# A nanobody at the surface of elongation factor 1-beta

The starting design was a nanobody (VHH) modelled against strands and loops of elongation factor 1-beta from *Sulfurisphaera tokodaii*. However plausible they seem, all structures and binding effects described here were computed, not measured.

Target sequence: MTDVLVVVKVFPESDEVNLDNLYEEIGKKLPAGYKLVRKETEPIAYGLKALIAYVQMPENVEGGTDTLEEIINSIQGVSHAEVVGITRLGF

Starting nanobody: QLQLVESGGGLVQAGGSMRLSCAASGSISRGPYGWHRQAPGKQRELVAAIGVLTIQYDDSVKGRFTISRDNTKNTVYLQMNSLKVEDTAVYYCARLLLRRGRAKEYWGQGTQVTVSS

The two are predicted to dock like this:
Amino acid sequence: MTDVLVVVKVFPESDEVNLDNLYEEIGKKLPAGYKLVRKETEPIAYGLKALIAYVQMPENVEGGTDTLEEIINSIQGVSHAEVVGITRLGF
Amino acid sequence: QLQLVESGGGLVQAGGSMRLSCAASGSISRGPYGWHRQAPGKQRELVAAIGVLTIQYDDSVKGRFTISRDNTKNTVYLQMNSLKVEDTAVYYCARLLLRRGRAKEYWGQGTQVTVSS
Repeated sequence: MTDVLVVVKVFPESDEVNLDNLYEEIGKKLPAGYKLVRKETEPIAYGLKALIAYVQMPENVEGGTDTLEEIINSIQGVSHAEVVGITRLGF
Repeated sequence: QLQLVESGGGLVQAGGSMRLSCAASGSISRGPYGWHRQAPGKQRELVAAIGVLTIQYDDSVKGRFTISRDNTKNTVYLQMNSLKVEDTAVYYCARLLLRRGRAKEYWGQGTQVTVSS
């Protein structure tokens, strides 16, 4: 089964959102077969930062990355989450 | 529609103080604001930024300038103390809005600050 690495950019609603806690919350809500791999932060402006979450998931899931985006967008403190990259793992 | 109006600029002697105000037309108080300045012939630079929990200052103004907000008036302030001639610039207030995953800056018209020696 072929996995993909999905890069999700997550915009918090404000600097009140702890990005480490947000990352952990994402992990708790992921379906079976999905795995958080790593995180990064990226400055937006004025001290506000985005969370960059790297999620490994099966390539052939119904709806592609839509479910992942819906899960992350449902988390309290998330203004918006969007997939910004997908990389196939292996051959 | 968000609108920002700066006020409080003018002429002040070196060593003096001045307070700038940035009144916002919207009631969105939780987003971050920035004060910027642009001196003649120079690029616009961020001077101070304020979020809900965090405040940042450029090194050139740290200890002299204080950014603050009054959410009940939808107003952000820049208190400028110990002013120097090199602080002379047009000062701009900006607000970051996050809409549908996009970060967009909204700018005021600017207010002139002139520091005389």

Numbering runs sequentially along each chain, not by an antibody scheme, and residues are the binder's unless assigned to the target.

Target Tyr46 lay among Pro32, His36, Leu46, Ala49 and Leu96, hydrogen bonding to His36 and Glu105. CDR2 residues 52 to 54 made backbone hydrogen bonds to Asp15 in an acidic target loop, while Arg30 of CDR1 paired with target Glu16. In CDR3, Leu98 rested against target Phe11 and Leu48.

## The acidic loop and the surroundings of target Tyr46

The CDR1 mutation R30G was predicted to leave binding essentially unchanged, so the starting design remained the current lead. Glycine gave up the salt bridge to target Glu16, although new CDR3 contacts with target Ser79 and His80 may have compensated.

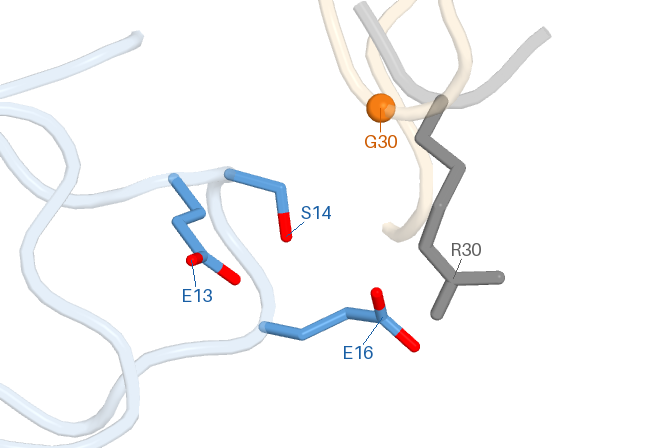
R30G beside target Glu13, Ser14 and Glu16, with the old side chain gray, the new one orange and target residues blue. Each close-up shows one of several predicted models, with close polar atoms joined by dashes; the text goes by what most predictions agree on, which may be fewer bonds.

Y33I/V52R/R100N, spanning all three CDRs, was predicted to destabilize the complex severely and was dropped. Val52 had contacted target Asp15 and Glu16, whereas Tyr33 and Arg100 were peripheral. The variant could not be placed reliably, leaving the cause unresolved.

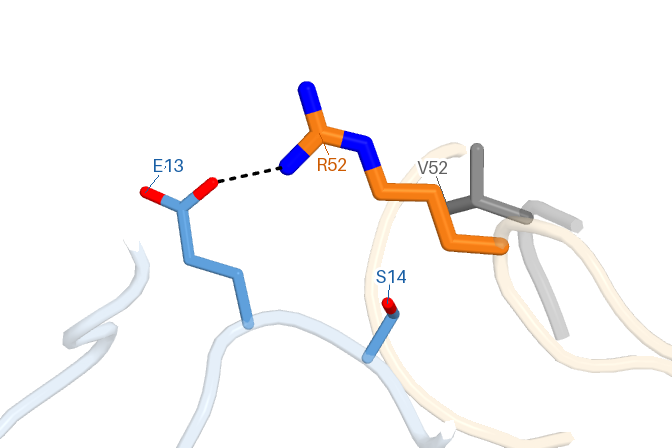
V52R with target Glu13 and Ser14, the previous binder superimposed on the new pose.

Y33L/L98I/E105L was expected to enhance affinity and became the current lead. Position 33 stayed peripheral, and Ile98 kept target Phe11 while Leu96 took over target Leu48. Leu105 replaced a hydrogen bond to target Tyr46 with nonpolar packing, and Arg30 gained a salt bridge to target Glu13. Removing a carboxylate near an acidic target may have helped, but no mutation was tested alone.

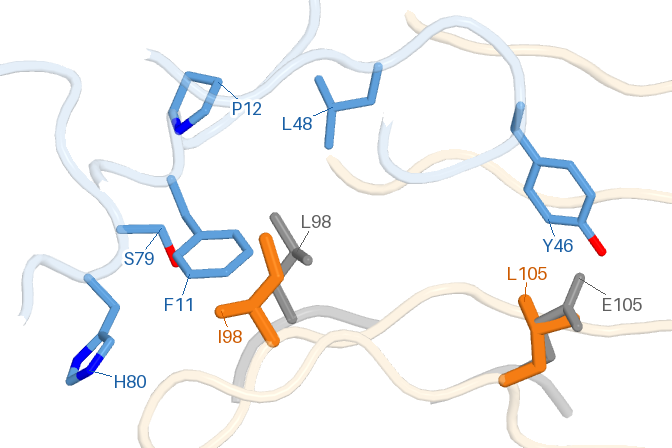
L98I/E105L with target Phe11, Pro12, Tyr46, Leu48, Ser79 and His80.

On this background, R30G made no appreciable difference to predicted affinity and was not kept. Salt bridges to target Glu13 and Glu16 disappeared, suggesting that they contributed little, as is common where water competes for charged groups.

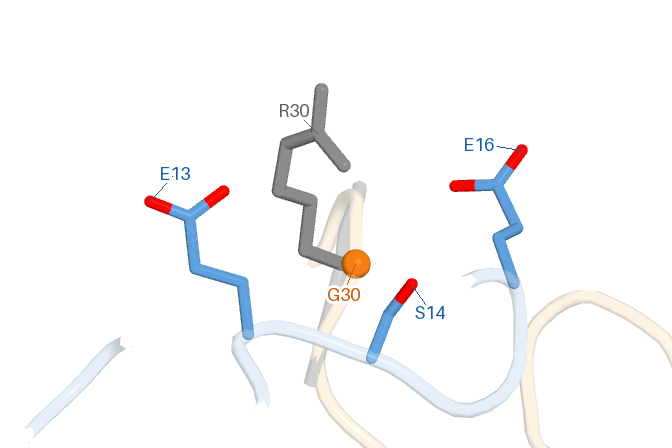
R30G near target Glu13, Ser14 and Glu16.

V52R in CDR2 was predicted to be neutral for binding, and the current lead stood. Arginine preserved valine's packing against target Ser14 and Glu16 and its backbone bond to target Asp15. It added a salt bridge to target Glu16, perhaps only repaying the cost of ordering a long side chain.

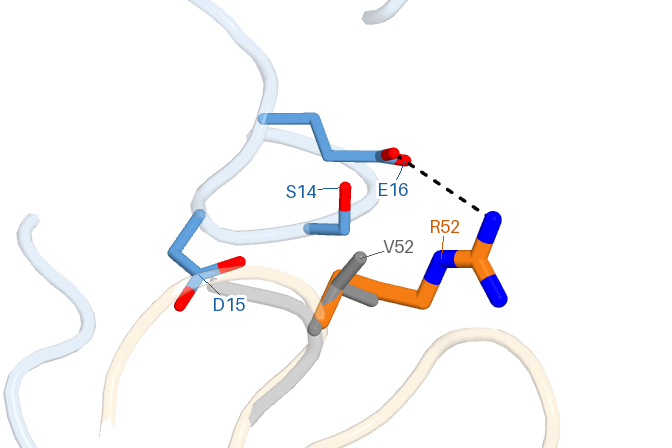
V52R alongside target Ser14, Asp15 and Glu16.

R30G/L53K/A103G left the predicted stability of the complex about the same and was set aside. Gly30 lost the salt bridges, Lys53 retained leucine's contacts with target Asp15 and Glu16, and Gly103 in CDR3 only grazed target Ile44. Packing appeared between Thr54 and target Asp15, and between Ile98 and target Ile44, without net benefit.

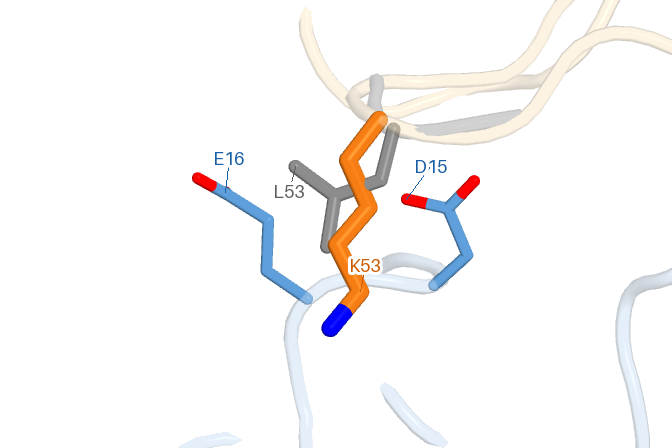
L53K next to target Asp15 and Glu16.

P32S/L53I/G101A, with a mutation in each CDR, was predicted to stabilize the complex and was carried forward. Ser32 kept proline's contact with target Tyr46 but not target Leu48, and Ile53 met the acidic loop as leucine had. Ala101 now packed against target Glu82, and Thr54 against target Asp15. A closer fit was a possible explanation, though the credit belonged to the set.

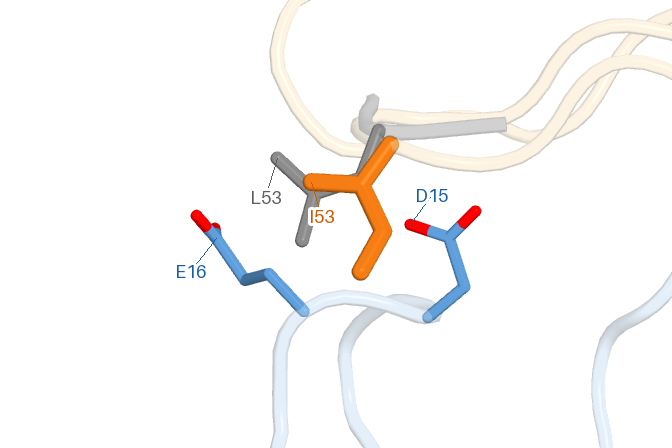
L53I next to target Asp15 and Glu16.

## The nanobody face beneath the CDR loops

G34V/G51K/A94W was expected to reduce affinity sharply and was discarded. Gly34 in CDR1 and Ala94 in CDR3 had lain at the fringe of target Tyr46, and Gly51 in CDR2 near target Asp15. No dependable binding arrangement emerged, possibly because the larger side chains had no room.

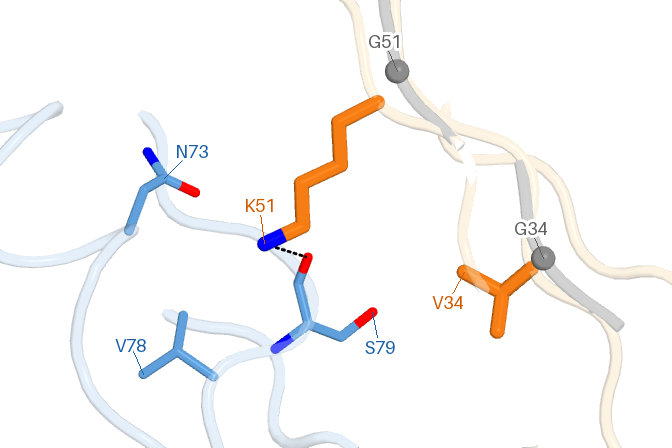
G34V/G51K with target Asn73, Val78 and Ser79, the previous binder overlaid on the new pose.

A49I/T54Y/A94V was predicted to impair binding greatly, so the current lead was retained. Ala49 had packed against target Tyr46, and Thr54 had hydrogen bonded to target Asp15. The variant's placement was uncertain, but added bulk could have disturbed either site.

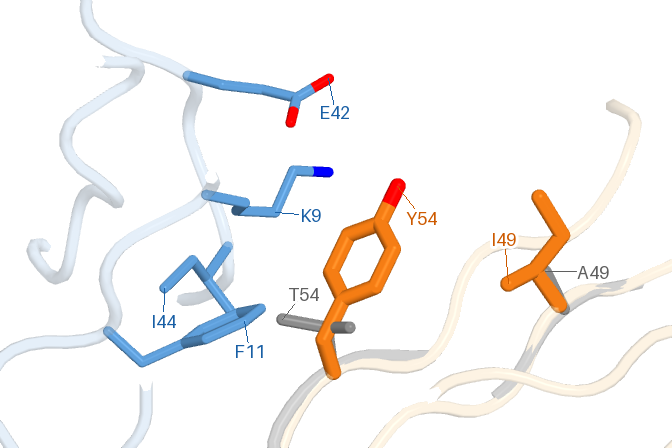
A49I/T54Y with target Lys9, Phe11, Glu42 and Ile44, the previous binder aligned onto the new pose.

## CDR1 and CDR3 across the target's loops and strands

Applied to the current lead, R30G was expected neither to enhance nor to reduce affinity noticeably, and arginine stayed. Glycine lost the salt bridge to target Glu13 and merely brushed the loop, again suggesting a dispensable ion pair.

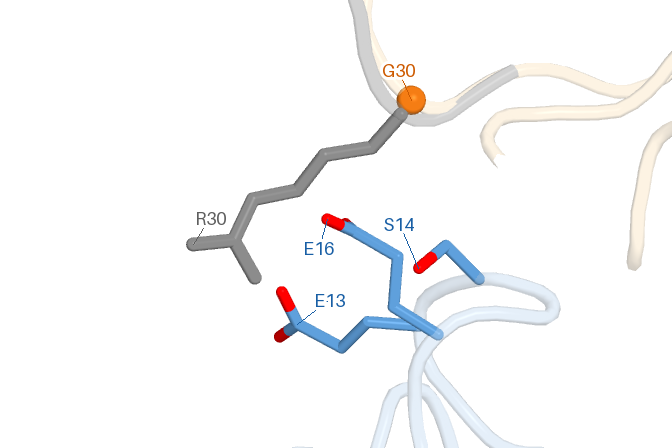
R30G facing target Glu13, Ser14 and Glu16.

The CDR3 variant R100Y/A101N/L105I was predicted to bind about as well as the current lead and was not adopted. Tyr100 gained a backbone hydrogen bond to target His80, Asn101 added a hydrogen bond to target Glu82, and Ile105 still met target Tyr46. Ile98 reached target Ile44, while Gln56 lost its packing against target Tyr46. The new polar bonds may simply have replaced bonds to water.

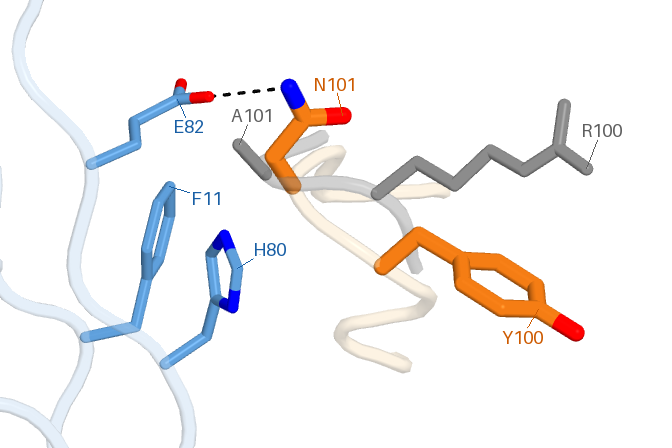
R100Y/A101N with target Phe11, His80 and Glu82.

S32M/A49I/L96Y was predicted to destabilize the complex drastically and went no further. All three original residues had touched target Tyr46, with Leu96 also covering target Ile44, Ala45 and Leu48. The new contacts could not be trusted, but crowding around that tyrosine seemed likely. A49I had now appeared in two poorly faring variants, though never alone.

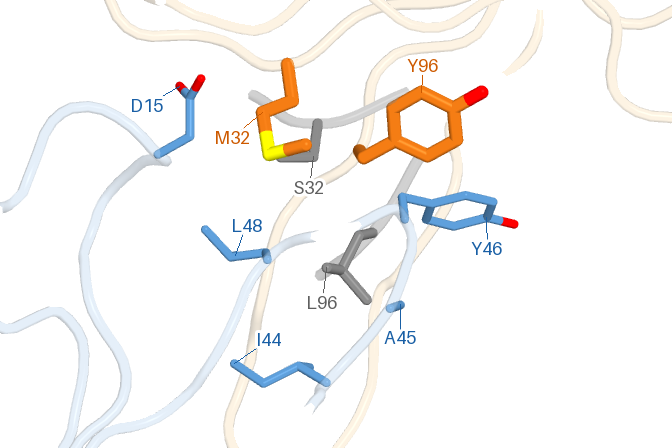
S32M/L96Y with target Asp15, Ile44, Ala45, Tyr46 and Leu48.

R30N/I53H/I98F was expected to reduce affinity and was rejected. Asn30 lost the salt bridge, while His53 traded packing against target Asp15 for a hydrogen bond to target Glu16. Phe98 spread beyond target Phe11 to target Ile44, Leu48 and Ser79. Neighbouring CDR3 residues also gained contacts, but Ser32 no longer packed against target Tyr46, nor Ala101 against target Glu82. Broader contact apparently did not mean a better fit.

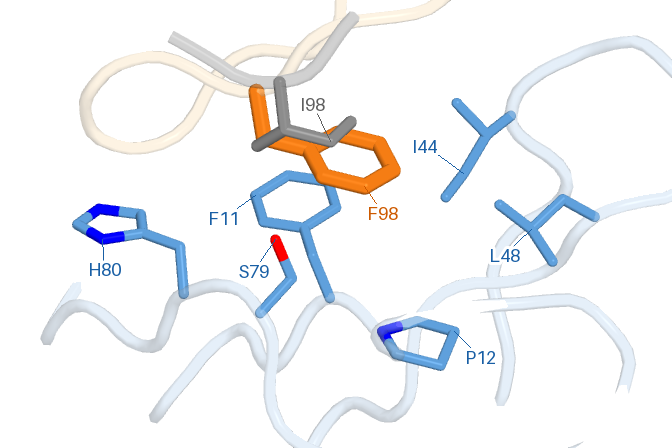
I98F among target Phe11, Pro12, Ile44, Leu48, Ser79 and His80.

## The rim near target Glu13, Glu16 and Ile44

V52F was predicted to impair binding, so valine stayed. Phenylalanine kept the contacts with target Asp15 and Glu16, while Arg30 switched its salt bridge from target Glu13 to Glu16. These contacts did not clearly explain the loss. Since flexible arginine had been tolerated here, the rigid ring was a likelier cause than size alone.

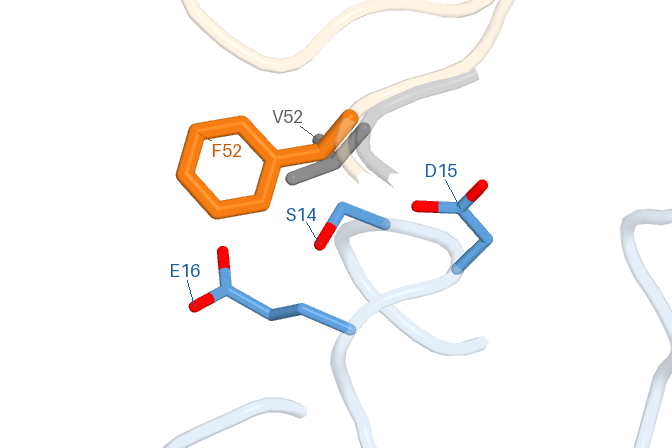
V52F alongside target Ser14, Asp15 and Glu16.

A103G by itself was predicted to improve binding and entered the current lead. Like alanine, glycine scarcely reached target Ile44, but Ile98 now packed against that residue. CDR3 may have settled more comfortably. However, the same mutation and contact had brought no net gain in R30G/L53K/A103G, so the benefit seemed to depend on the surrounding sequence.

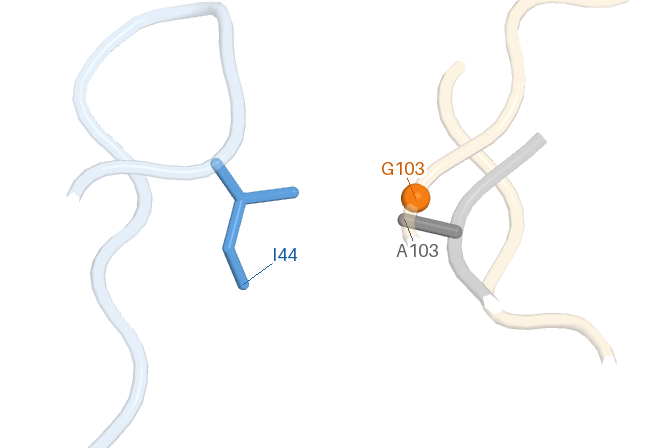
A103G near target Ile44.

R30Y was expected to reduce affinity steeply and was not retained. Tyrosine lost the salt bridge to target Glu13 and hardly engaged the loop. Gln56 gained a hydrogen bond to the backbone of target Gly47, but Ile98 lost target Ile44 and Ala101 lost target Phe11. Because glycine had been tolerated, a ring-induced shift of the binder was more plausible than an effect of the missing charge.

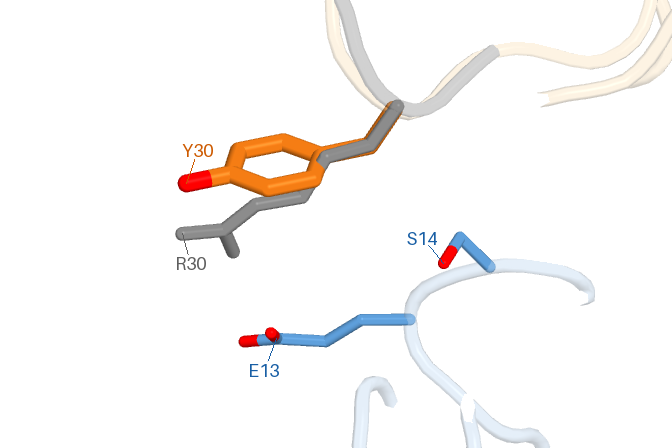
R30Y facing target Glu13 and Ser14.

## The interface as a whole

The best design carried P32S/Y33L/L53I/L98I/G101A/A103G/E105L. It was predicted to bind far better than the starting nanobody, with moderate confidence in the modelled interface.

Final nanobody: QLQLVESGGGLVQAGGSMRLSCAASGSISRGSLGWHRQAPGKQRELVAAIGVITIQYDDSVKGRFTISRDNTKNTVYLQMNSLKVEDTAVYYCARLLIRRARGKLYWGQGTQVTVSS

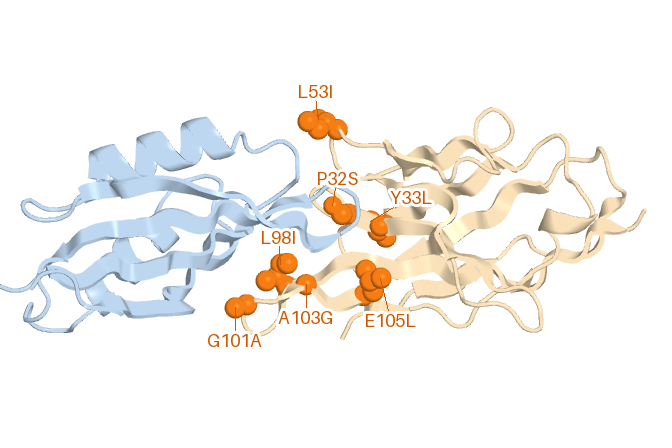
The final complex, with the target pale blue, the binder pale orange and side chains that differ from the start as orange spheres.

The predictions favored a snug, largely nonpolar pocket for target Tyr46: small residues at 32 and 49, a hydrogen-bonding His36, and aliphatic side chains at 46, 96 and 105. They also favored keeping the backbone bonds from positions 52 to 54 to target Asp15, with valine, isoleucine and threonine there. In CDR3, the preferred combination put Ile98 against target Phe11 and Ile44, with small residues at 101 and 103.

Extra positive charge facing the acidic loop brought no clear predicted gain. The predictions argued against aromatic rings at 30 and 52, and against jointly enlarging residues around target Tyr46 and Asp15, such as those at binder positions 34, 49, 51, 54, 94 and 96.